# Redesigning a nanobody against UPF0102 protein E6K49_11195

The target is UPF0102 protein E6K49_11195 from a Gammaproteobacteria bacterium.

Target sequence: MLTARQRIGRRAEDIAAEFLHAKGLAVLERNYRRRLGELDVIARQGDVLVIAEVRTRASDAYGGAAASVNARKQRRLIRAAAQLIQQRKNLARLRVRFDVIVVSEPDAEKPRVEWIQHAFQA

Starting nanobody, numbered sequentially along the chain: EVQLVESGGGLVQPGRSLTLSCAASGFTVSDYYTGWYRQAPGKQRELVAAIYLRFTVYADSVKGRFTISRDNAKNSIYLQMNSLRPEDTALYYCAAEDFETDDYYWGQGTQVTVSS

Computed backbone of the complex, before any changes:
């Protein structure tokens, strides 16, 4: 049984994955979880492996600050990405890009999606 | 025994360049999330740059001016610091994180002072 917060997070992730697919990316995997970290959405855009962090907002009043990735989160994402590439050698040759997808009002009739490409350089 | 030994610090004028070196022993740098941290008087220690496998990250305040690199043959990491500013004045530490234990290993630091 999912809590309300877990249900909202799952819906936001569904919206994010559908958004990336509509933009022409191939969504390879979701909820990649290992001891060293987790990745929300893994997608491919040509020669680029896109690792997208999905975030939610209850309202669409803010941009900018919700898109930032602090140093601790950057480290965890890099750790998990490296493990993914080690396990999947067909992905090892791709360039890696870290994106943030902010889904505002995921329960709304028309949720809003903000796609921040290159949320940090790695 | 894990050791990290920094070198290359000094007193330099604003706008000049400096290269910091960190020689590691007791572990292979390419297996660890390694990088440079700095602490100015009265401030918290902050990440400057890190390297892990093919990934690099930089603090916003140093992007475009600083470059981290790794030489696996010498088991060392480097920080090239260009266009130095007085606010870059700090004690610079080399550090490595063991992802299996979440332990951090720290060097003793090398002082960088940017002053007219």
């Amino acid at each position: 049984m999912l809590t309300a917060r877990q249900r909202i997070g799952r819906r936001a992730e569904d919206i994010a994955a559908e958004f990336l697919h509509a933009k022409g990316l191939a969504v390879l995997e979701r909820n990649y979880r290992r001891r060293l970290g987790e990745l929300d959405v893994i997608a491919r855009q040509g020669d680029v492996l896109v690792i997208a962090e999905v975030r939610t907002r209850a309202s669409d009043a803010y941009g900018g600050a919700a898109a930032s990735v602090n140093a601790r989160k950057q480290r965890r994402l890099i750790r998990a990405a490296a493990q993914l590439i080690q396990q999947r050698k067909n992905l090892a040759r791709l360039r890696v890009r870290f994106d943030v997808i902010v889904v505002s009002e995921p329960d709304a009739e028309k949720p809003r999606v903000e796609w921040i490409q290159h949320a940090f350089q790695a | 025994e894990v050791q990290l030994v920094e070198s290359g610090g000094g007193l330099v004028q604003p706008g000049r360049s400096l290269t910091l070196s960190c020689a590691a022993s007791g572990f292979t740098v390419s297996d660890y999330y390694t990088g440079w941290y700095r602490q100015a008087p009265g401030k918290q220690r902050e990440l400057v740059a890190a390297i892990y496998l093919r990934f690099t990250v930089y603090a916003d305040s140093v992007k475009g001016r600083f470059t981290i690199s790794r030489d696996n043959a010498k088991n060392s990491i480097y920080l090239q610091m260009n266009s130095l500013r007085p606010e870059d004045t700090a004690l610079y530490y080399c550090a490595a994180e063991d992802f299996e234990t979440d332990d951090y290993y720290w060097g003793q630091g090398t002082q960088v002072t940017v002053s007219s």

All structures and binding effects here are computed, and only experiments could confirm them.

## E97Y+F99V

In the binder's CDR3, E97 forms a salt bridge with target R75, and F99 rests against target R79. Is a colleague right to think that E97Y+F99V binds more poorly than its parent, the starting design?

Yes, predicted binding is far weaker, and the mutant cannot be placed reliably on the target. Bulky tyrosine or short, branched valine may fit poorly against these helical arginines, but their effects cannot be separated.

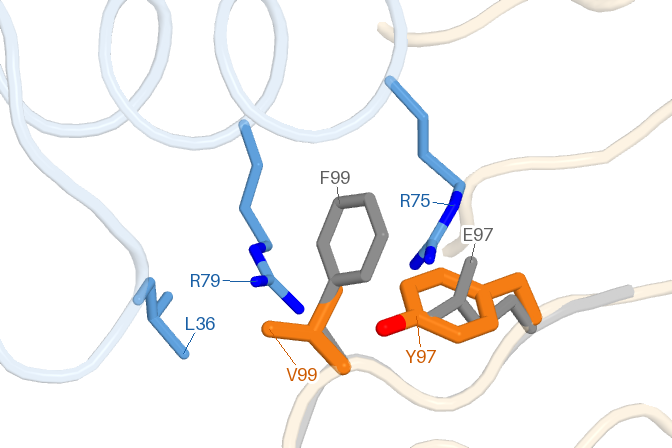
E97Y+F99V overlaid on the parent's pose near target L36, R75 and R79, with old side chains gray, new ones orange and target residues blue. In every panel, a dashed line is a polar contact in that particular model; only those that persist from model to model count as bonds in the text.

## F99P

Proline replaces the ring of binder F99, which lies against target R79. Is F99P a gain-of-affinity change?

No, predicted affinity drops sharply, and no dependable binding geometry emerges. Proline restricts the backbone and has little reach, so it may both distort CDR3 and leave the arginine uncovered.

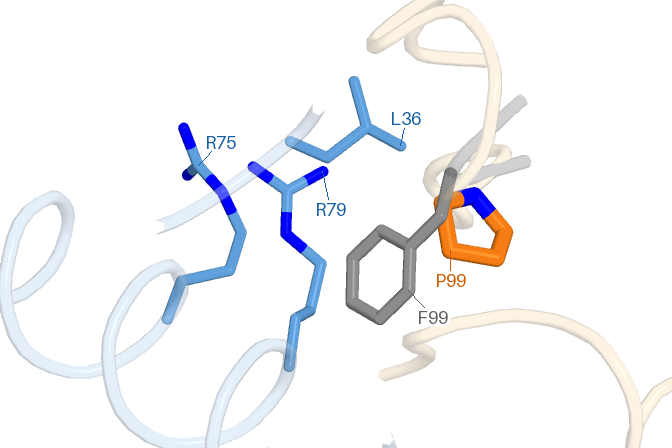
F99P beside target L36, R75 and R79.

## V57N+Y104D

Binder V57 in CDR2 touches target F120 and A122, while Y104 in CDR3 grazes target R75. Does binding rise after V57N+Y104D?

No, it is predicted to fall steeply, leaving the new contacts uncertain. Polar asparagine probably suits that nonpolar patch less well than valine, although the aspartate may share the blame.

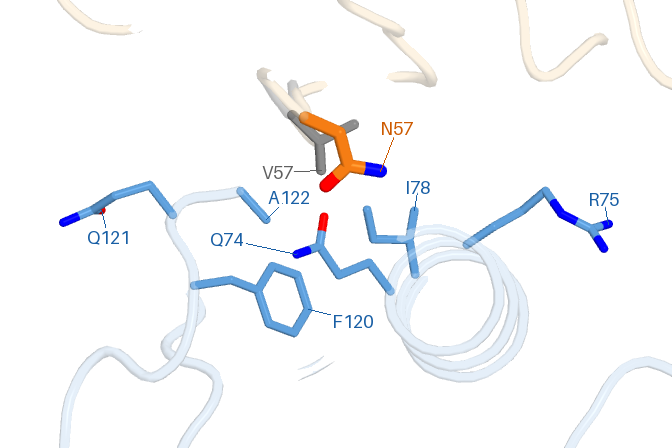
V57N overlaid on the parent's pose, with target residues including F120, Q121 and A122.

## Y52R+F99Y

Binder Y52 in CDR2 sits against I78 and A82 on a target helix, and binder F99 meets target R79. How does Y52R+F99Y change binding?

It severely erodes predicted binding, and the complex is no longer well defined. An arginine may be unwelcome on a hydrophobic patch flanked by target arginines, though the added hydroxyl at binder position 99 could also matter.

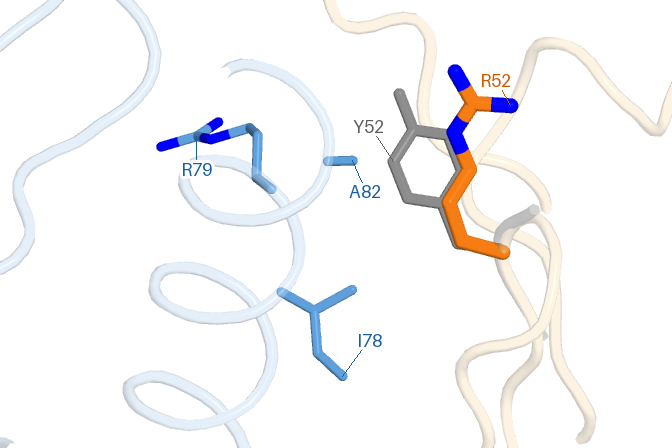
Y52R superimposed on the parent's pose near target I78, R79 and A82.

## Y52L+F55W

In CDR2, binder F55 nestles among target I78, A82, V96, F98 and A122, sharing I78 and A82 with binder Y52. Is binding lower or higher after Y52L+F55W?

Much lower, by prediction, with no trustworthy placement. Both new residues are hydrophobic, so shape is a likely problem: tryptophan may crowd the pocket, or leucine may fail to replace a flat ring.

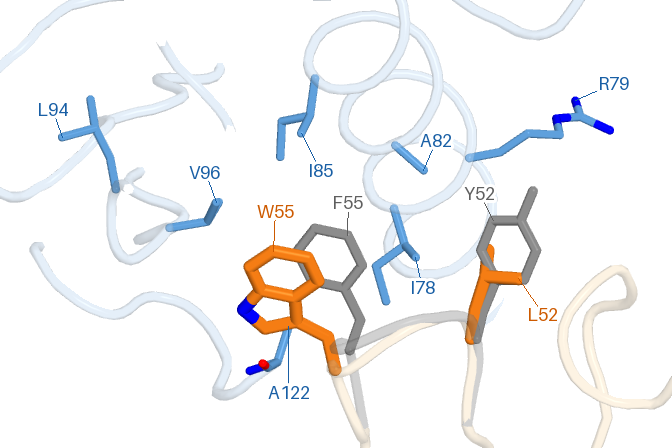
Y52L+F55W overlaid on the parent's pose, with target residues including I78, A82, V96 and A122.

## F99M+Y104E

Binder F99 leans on target R79, and binder Y104 only brushes target R75. Is it true that F99M+Y104E binds more poorly than the parent?

Yes, it is predicted to bind more weakly. M99 keeps the contact with target R79, while E104 finds no lasting partner. Losing the tyrosine may be the cost, but this pair alone cannot establish that.

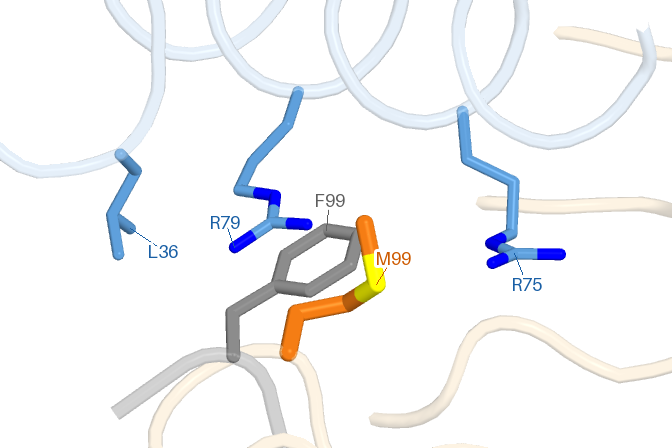
F99M with target L36, R75 and R79.

## Y52E

Glutamate replaces binder Y52, whose ring covers target I78 and A82. Does Y52E bring a gain in affinity?

No, computed affinity is greatly reduced, and the binder's position becomes uncertain. Despite the target arginines nearby, this spot is nonpolar, and burying a carboxylate there is probably costly.

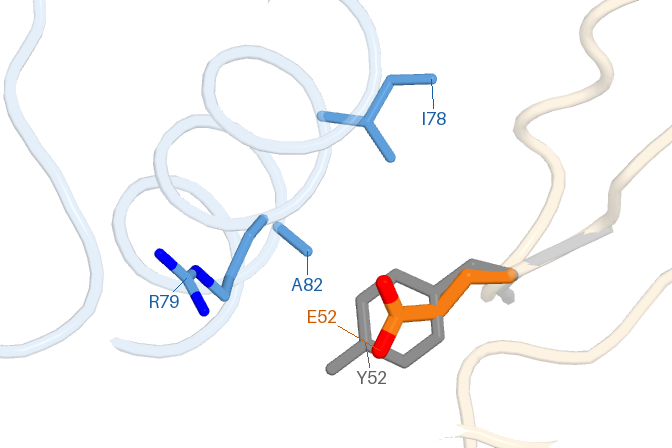
Y52E laid over the parent's pose beside target I78, R79 and A82.

## F99M

Now binder F99, the neighbor of target R79, becomes methionine with no accompanying change. Does binding rise after F99M?

Yes, predicted binding rises, and this mutant becomes the parent. M99 touches target L36 as well as R79, perhaps because a flexible chain follows this surface better than a rigid ring. The comparison also points to Y104E as the liability in F99M+Y104E.

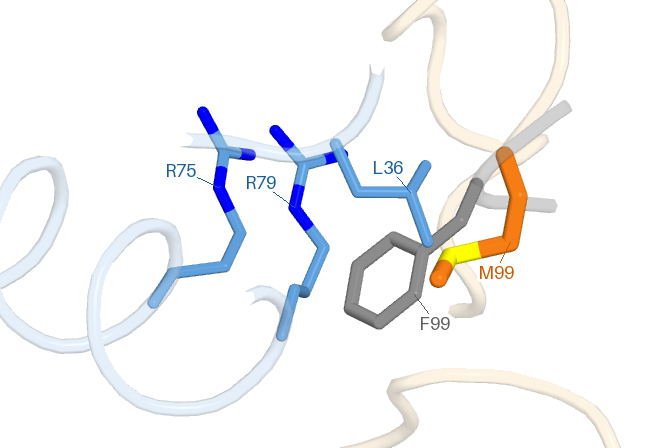
F99M among target L36, R75 and R79.

## F55Y

Binder F55 occupies the pocket formed by target I78, A82, V96, F98 and A122. What does F55Y, which adds only a hydroxyl, do to binding?

It erodes modelled binding badly, and no reliable complex results. The pocket's hydrophobic side chains offer no hydrogen bonds, and there may be no room for another atom.

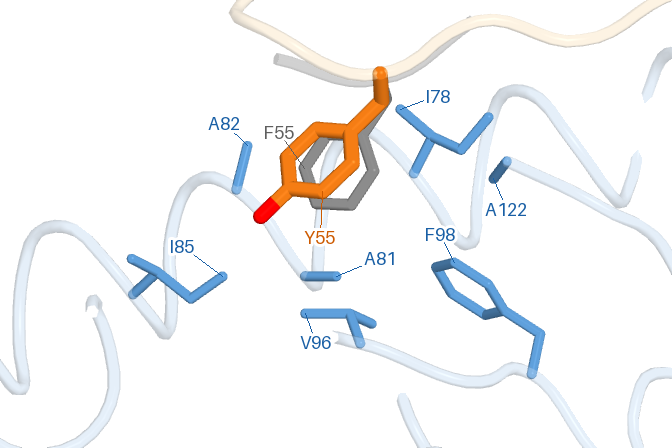
F55Y overlaid on the parent's pose amid target residues including I78, A82, V96 and F98.

## F55L

Leucine offers a smaller nonpolar side chain where binder F55 spans the target's helix and strand residues. Is binding lower or higher after F55L?

Far lower in the prediction, with no clear docking arrangement. Hydrophobicity alone seems insufficient, and the pocket probably needs the volume and flat face of phenylalanine.

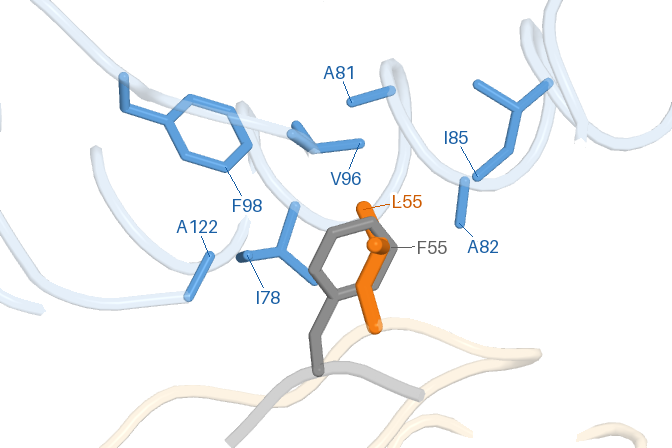
F55L with target residues including I78, A82, V96, F98 and A122.

## Y52W+Y104F

In the current parent, binder Y52 contacts target I78, R79 and A82, while binder Y104 lies against target R75 and hydrogen-bonds to it. Would a colleague be right to expect poorer binding from Y52W+Y104F?

Yes, predicted binding is much poorer, and the contacts cannot be assigned. Although both positions stay aromatic, tryptophan may be too large against the helix. The effect of the missing hydroxyl at position 104 is not isolated.

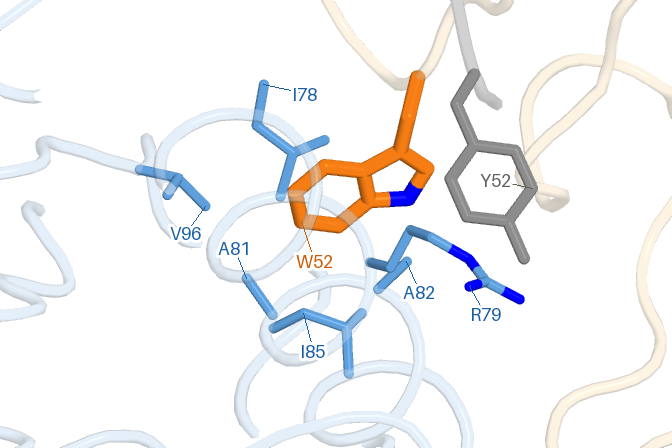
Y52W near target residues including I78, R79 and A82.

## Y33F

Binder Y33 in CDR1 lies against target R75 and I78. Is Y33F a change that improves affinity?

No, expected affinity falls a long way, and the mutant has no convincing placement. The hydroxyl appears to matter, but the parent's contacts, which show no hydrogen bond from it to the target, do not explain why.

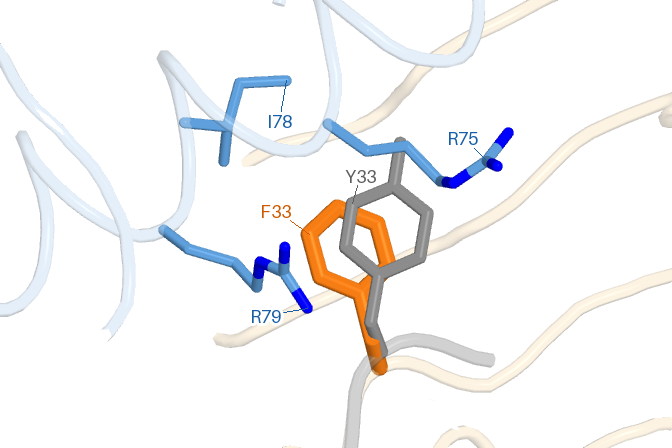
Y33F beside target R75, I78 and R79.

## Y33V+Y104W

Binder Y33 touches target R75 and I78, and binder Y104 hydrogen-bonds to the same arginine. Does binding go up after Y33V+Y104W?

No, computed binding goes down sharply, with the bound arrangement unresolved. Valine lacks tyrosine's reach and hydroxyl, while tryptophan adds bulk, and either could disturb the fit around target R75.

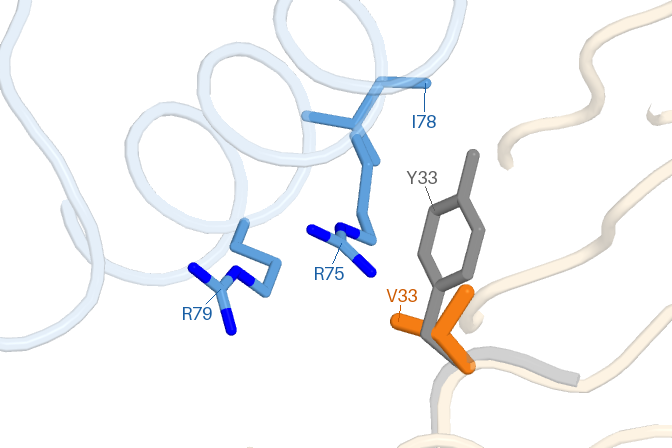
Y33V superimposed on the parent's pose near target R75, I78 and R79.

## E97I+Y104E

Binder E97 now forms salt bridges with target R75 and R79, and binder Y104 has its hydrogen bond to target R75. How does E97I+Y104E alter binding?

It greatly boosts predicted binding, and both changes join F99M in the new parent. I97 rests against target R75, while E104 has no persistent target contact. Binder M99 gains target R75 and loses L36, binder Y33 loses target I78, and binder Y52 loosens from target A82.

This mutant differs from the weaker F99M+Y104E only by E97I, so isoleucine earns the credit in that setting. It may suit the nonpolar stem of the arginine while avoiding the cost of stripping water from a glutamate. Whether E104 helps alongside it, perhaps by preserving the loop's negative charge, is unknown.

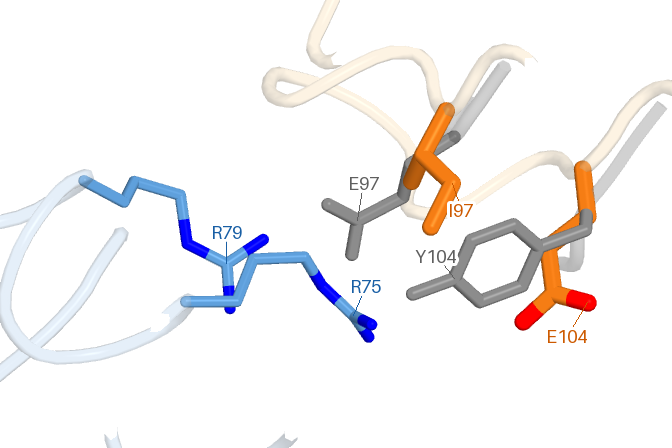
E97I+Y104E with target R75 and R79.

## F55Y+E100W

Binder F55 still fills its hydrophobic pocket, and E100 in CDR3 holds target loop residue R35 through a salt bridge and a backbone hydrogen bond. Is binding lower or higher after F55Y+E100W?

It is predicted to be much lower, without a credible bound structure. F55Y was already damaging alone in an earlier parent and may suffice here, so the cost of removing the salt bridge is unclear.

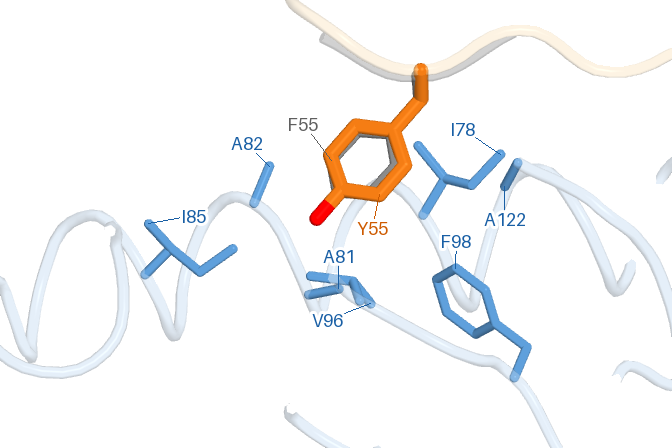
F55Y laid over the parent's pose, with target residues including I78, A82, V96 and F98.

## R54L

Binder R54 in CDR2 hydrogen-bonds to the backbone of target A92 and L94. Is it true, as a colleague might suspect, that R54L binds more poorly than the parent?

Yes, far more poorly in the model. L54 makes no stable contact with the target. Elsewhere, binder V57 loses target F120, and binder E100 loses its backbone hydrogen bond to target R35. Binder T56 gains a backbone hydrogen bond with target A122, and binder K63 meets target Q121. Leucine's side chain cannot donate hydrogen bonds, so the binder probably loses an anchor and shifts.

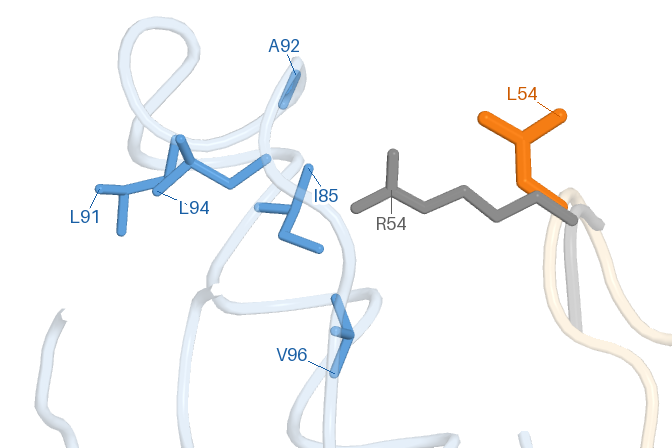
R54L near target I85, L91, A92, L94 and V96.

## Y52R

In this parent, binder Y52 only skims target I78 and A82. Is Y52R by itself a gain-of-affinity change?

No, it strongly reduces predicted affinity and leaves the binding mode in doubt. Such light contacts hardly explain so large a loss. The ring may support the shape of CDR2, or the nonpolar patch may reject either charge, as Y52E also suggests.

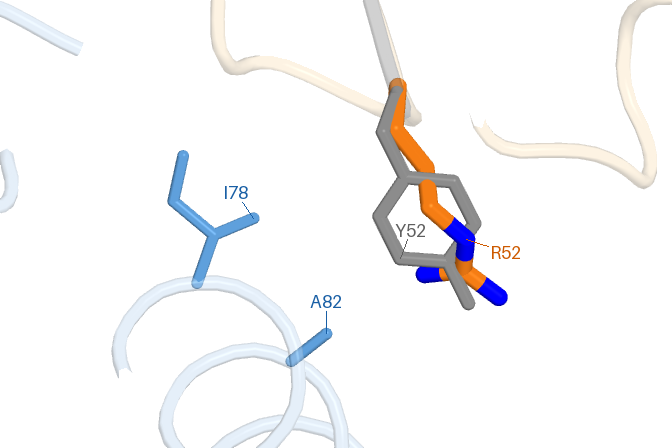
Y52R overlaid on the parent's pose beside target I78 and A82.

## T56V

Binder T56 in CDR2 makes only glancing contact with target Q121 and A122. Does binding rise after T56V?

No, predicted binding stays about flat, and the parent is kept. V56 brushes the same residues, so exchanging a hydroxyl for a methyl probably matters little at this edge of the interface.

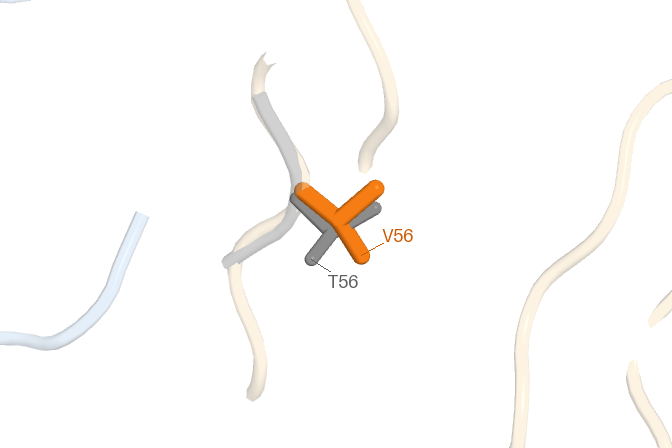
T56V, with no target residue close enough to be drawn.

## Y52S+R54F

Binder Y52 lightly touches target I78 and A82, while binder R54 reaches the backbone of target A92 and L94. What does Y52S+R54F do to binding?

It erodes computed binding severely, and no settled geometry is found. Serine removes the ring and phenylalanine removes the side-chain hydrogen-bond donors. Earlier single changes at these positions suggest that either loss could be enough.

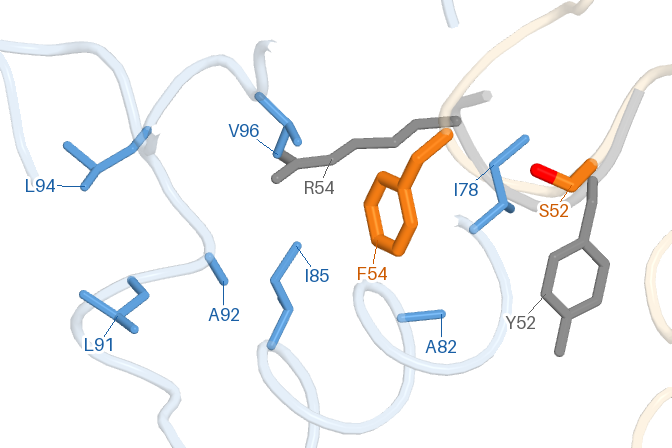
Y52S+R54F overlaid on the parent's pose, with target residues including I78, A82, A92 and L94.

## E97I+F99M+Y104E

The best design overall carries E97I+F99M+Y104E. It is predicted to bind far better than the starting nanobody, with a confidently modelled interface.

Final sequence: EVQLVESGGGLVQPGRSLTLSCAASGFTVSDYYTGWYRQAPGKQRELVAAIYLRFTVYADSVKGRFTISRDNAKNSIYLQMNSLRPEDTALYYCAAIDMETDDEYWGQGTQVTVSS

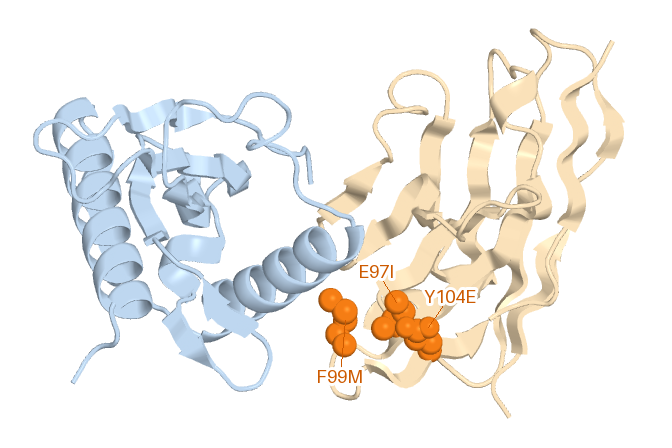
The whole final complex, with the target pale blue, the binder pale orange and side chains that differ from the start as orange spheres.

## What this target wants from a binder

In CDR2, the predictions favor phenylalanine at binder position 55 for the pocket of target I78, A82, V96, F98 and A122, and arginine at 54 for the backbone of target A92 and L94. They also favor keeping binder Y33 and Y52, which matter more than their modest final contacts suggest. Binder V57 against target F120 and A122, and framework L47 against target A71, add nonpolar contacts whose individual worth is untested.

In CDR3, the predictions favor nonpolar, non-aromatic side chains along target R75 and R79: isoleucine at binder position 97 and flexible methionine at 99. The salt bridges come from binder E100 to target R35 and binder D102 to target R79, though neither is probed alone. Binder E104 has no steady partner and features in an improvement only alongside I97.

The predictions argue against charge at binder position 52, leucine at 54 or 55, an added hydroxyl at 55, a missing one at 33, and proline at 99.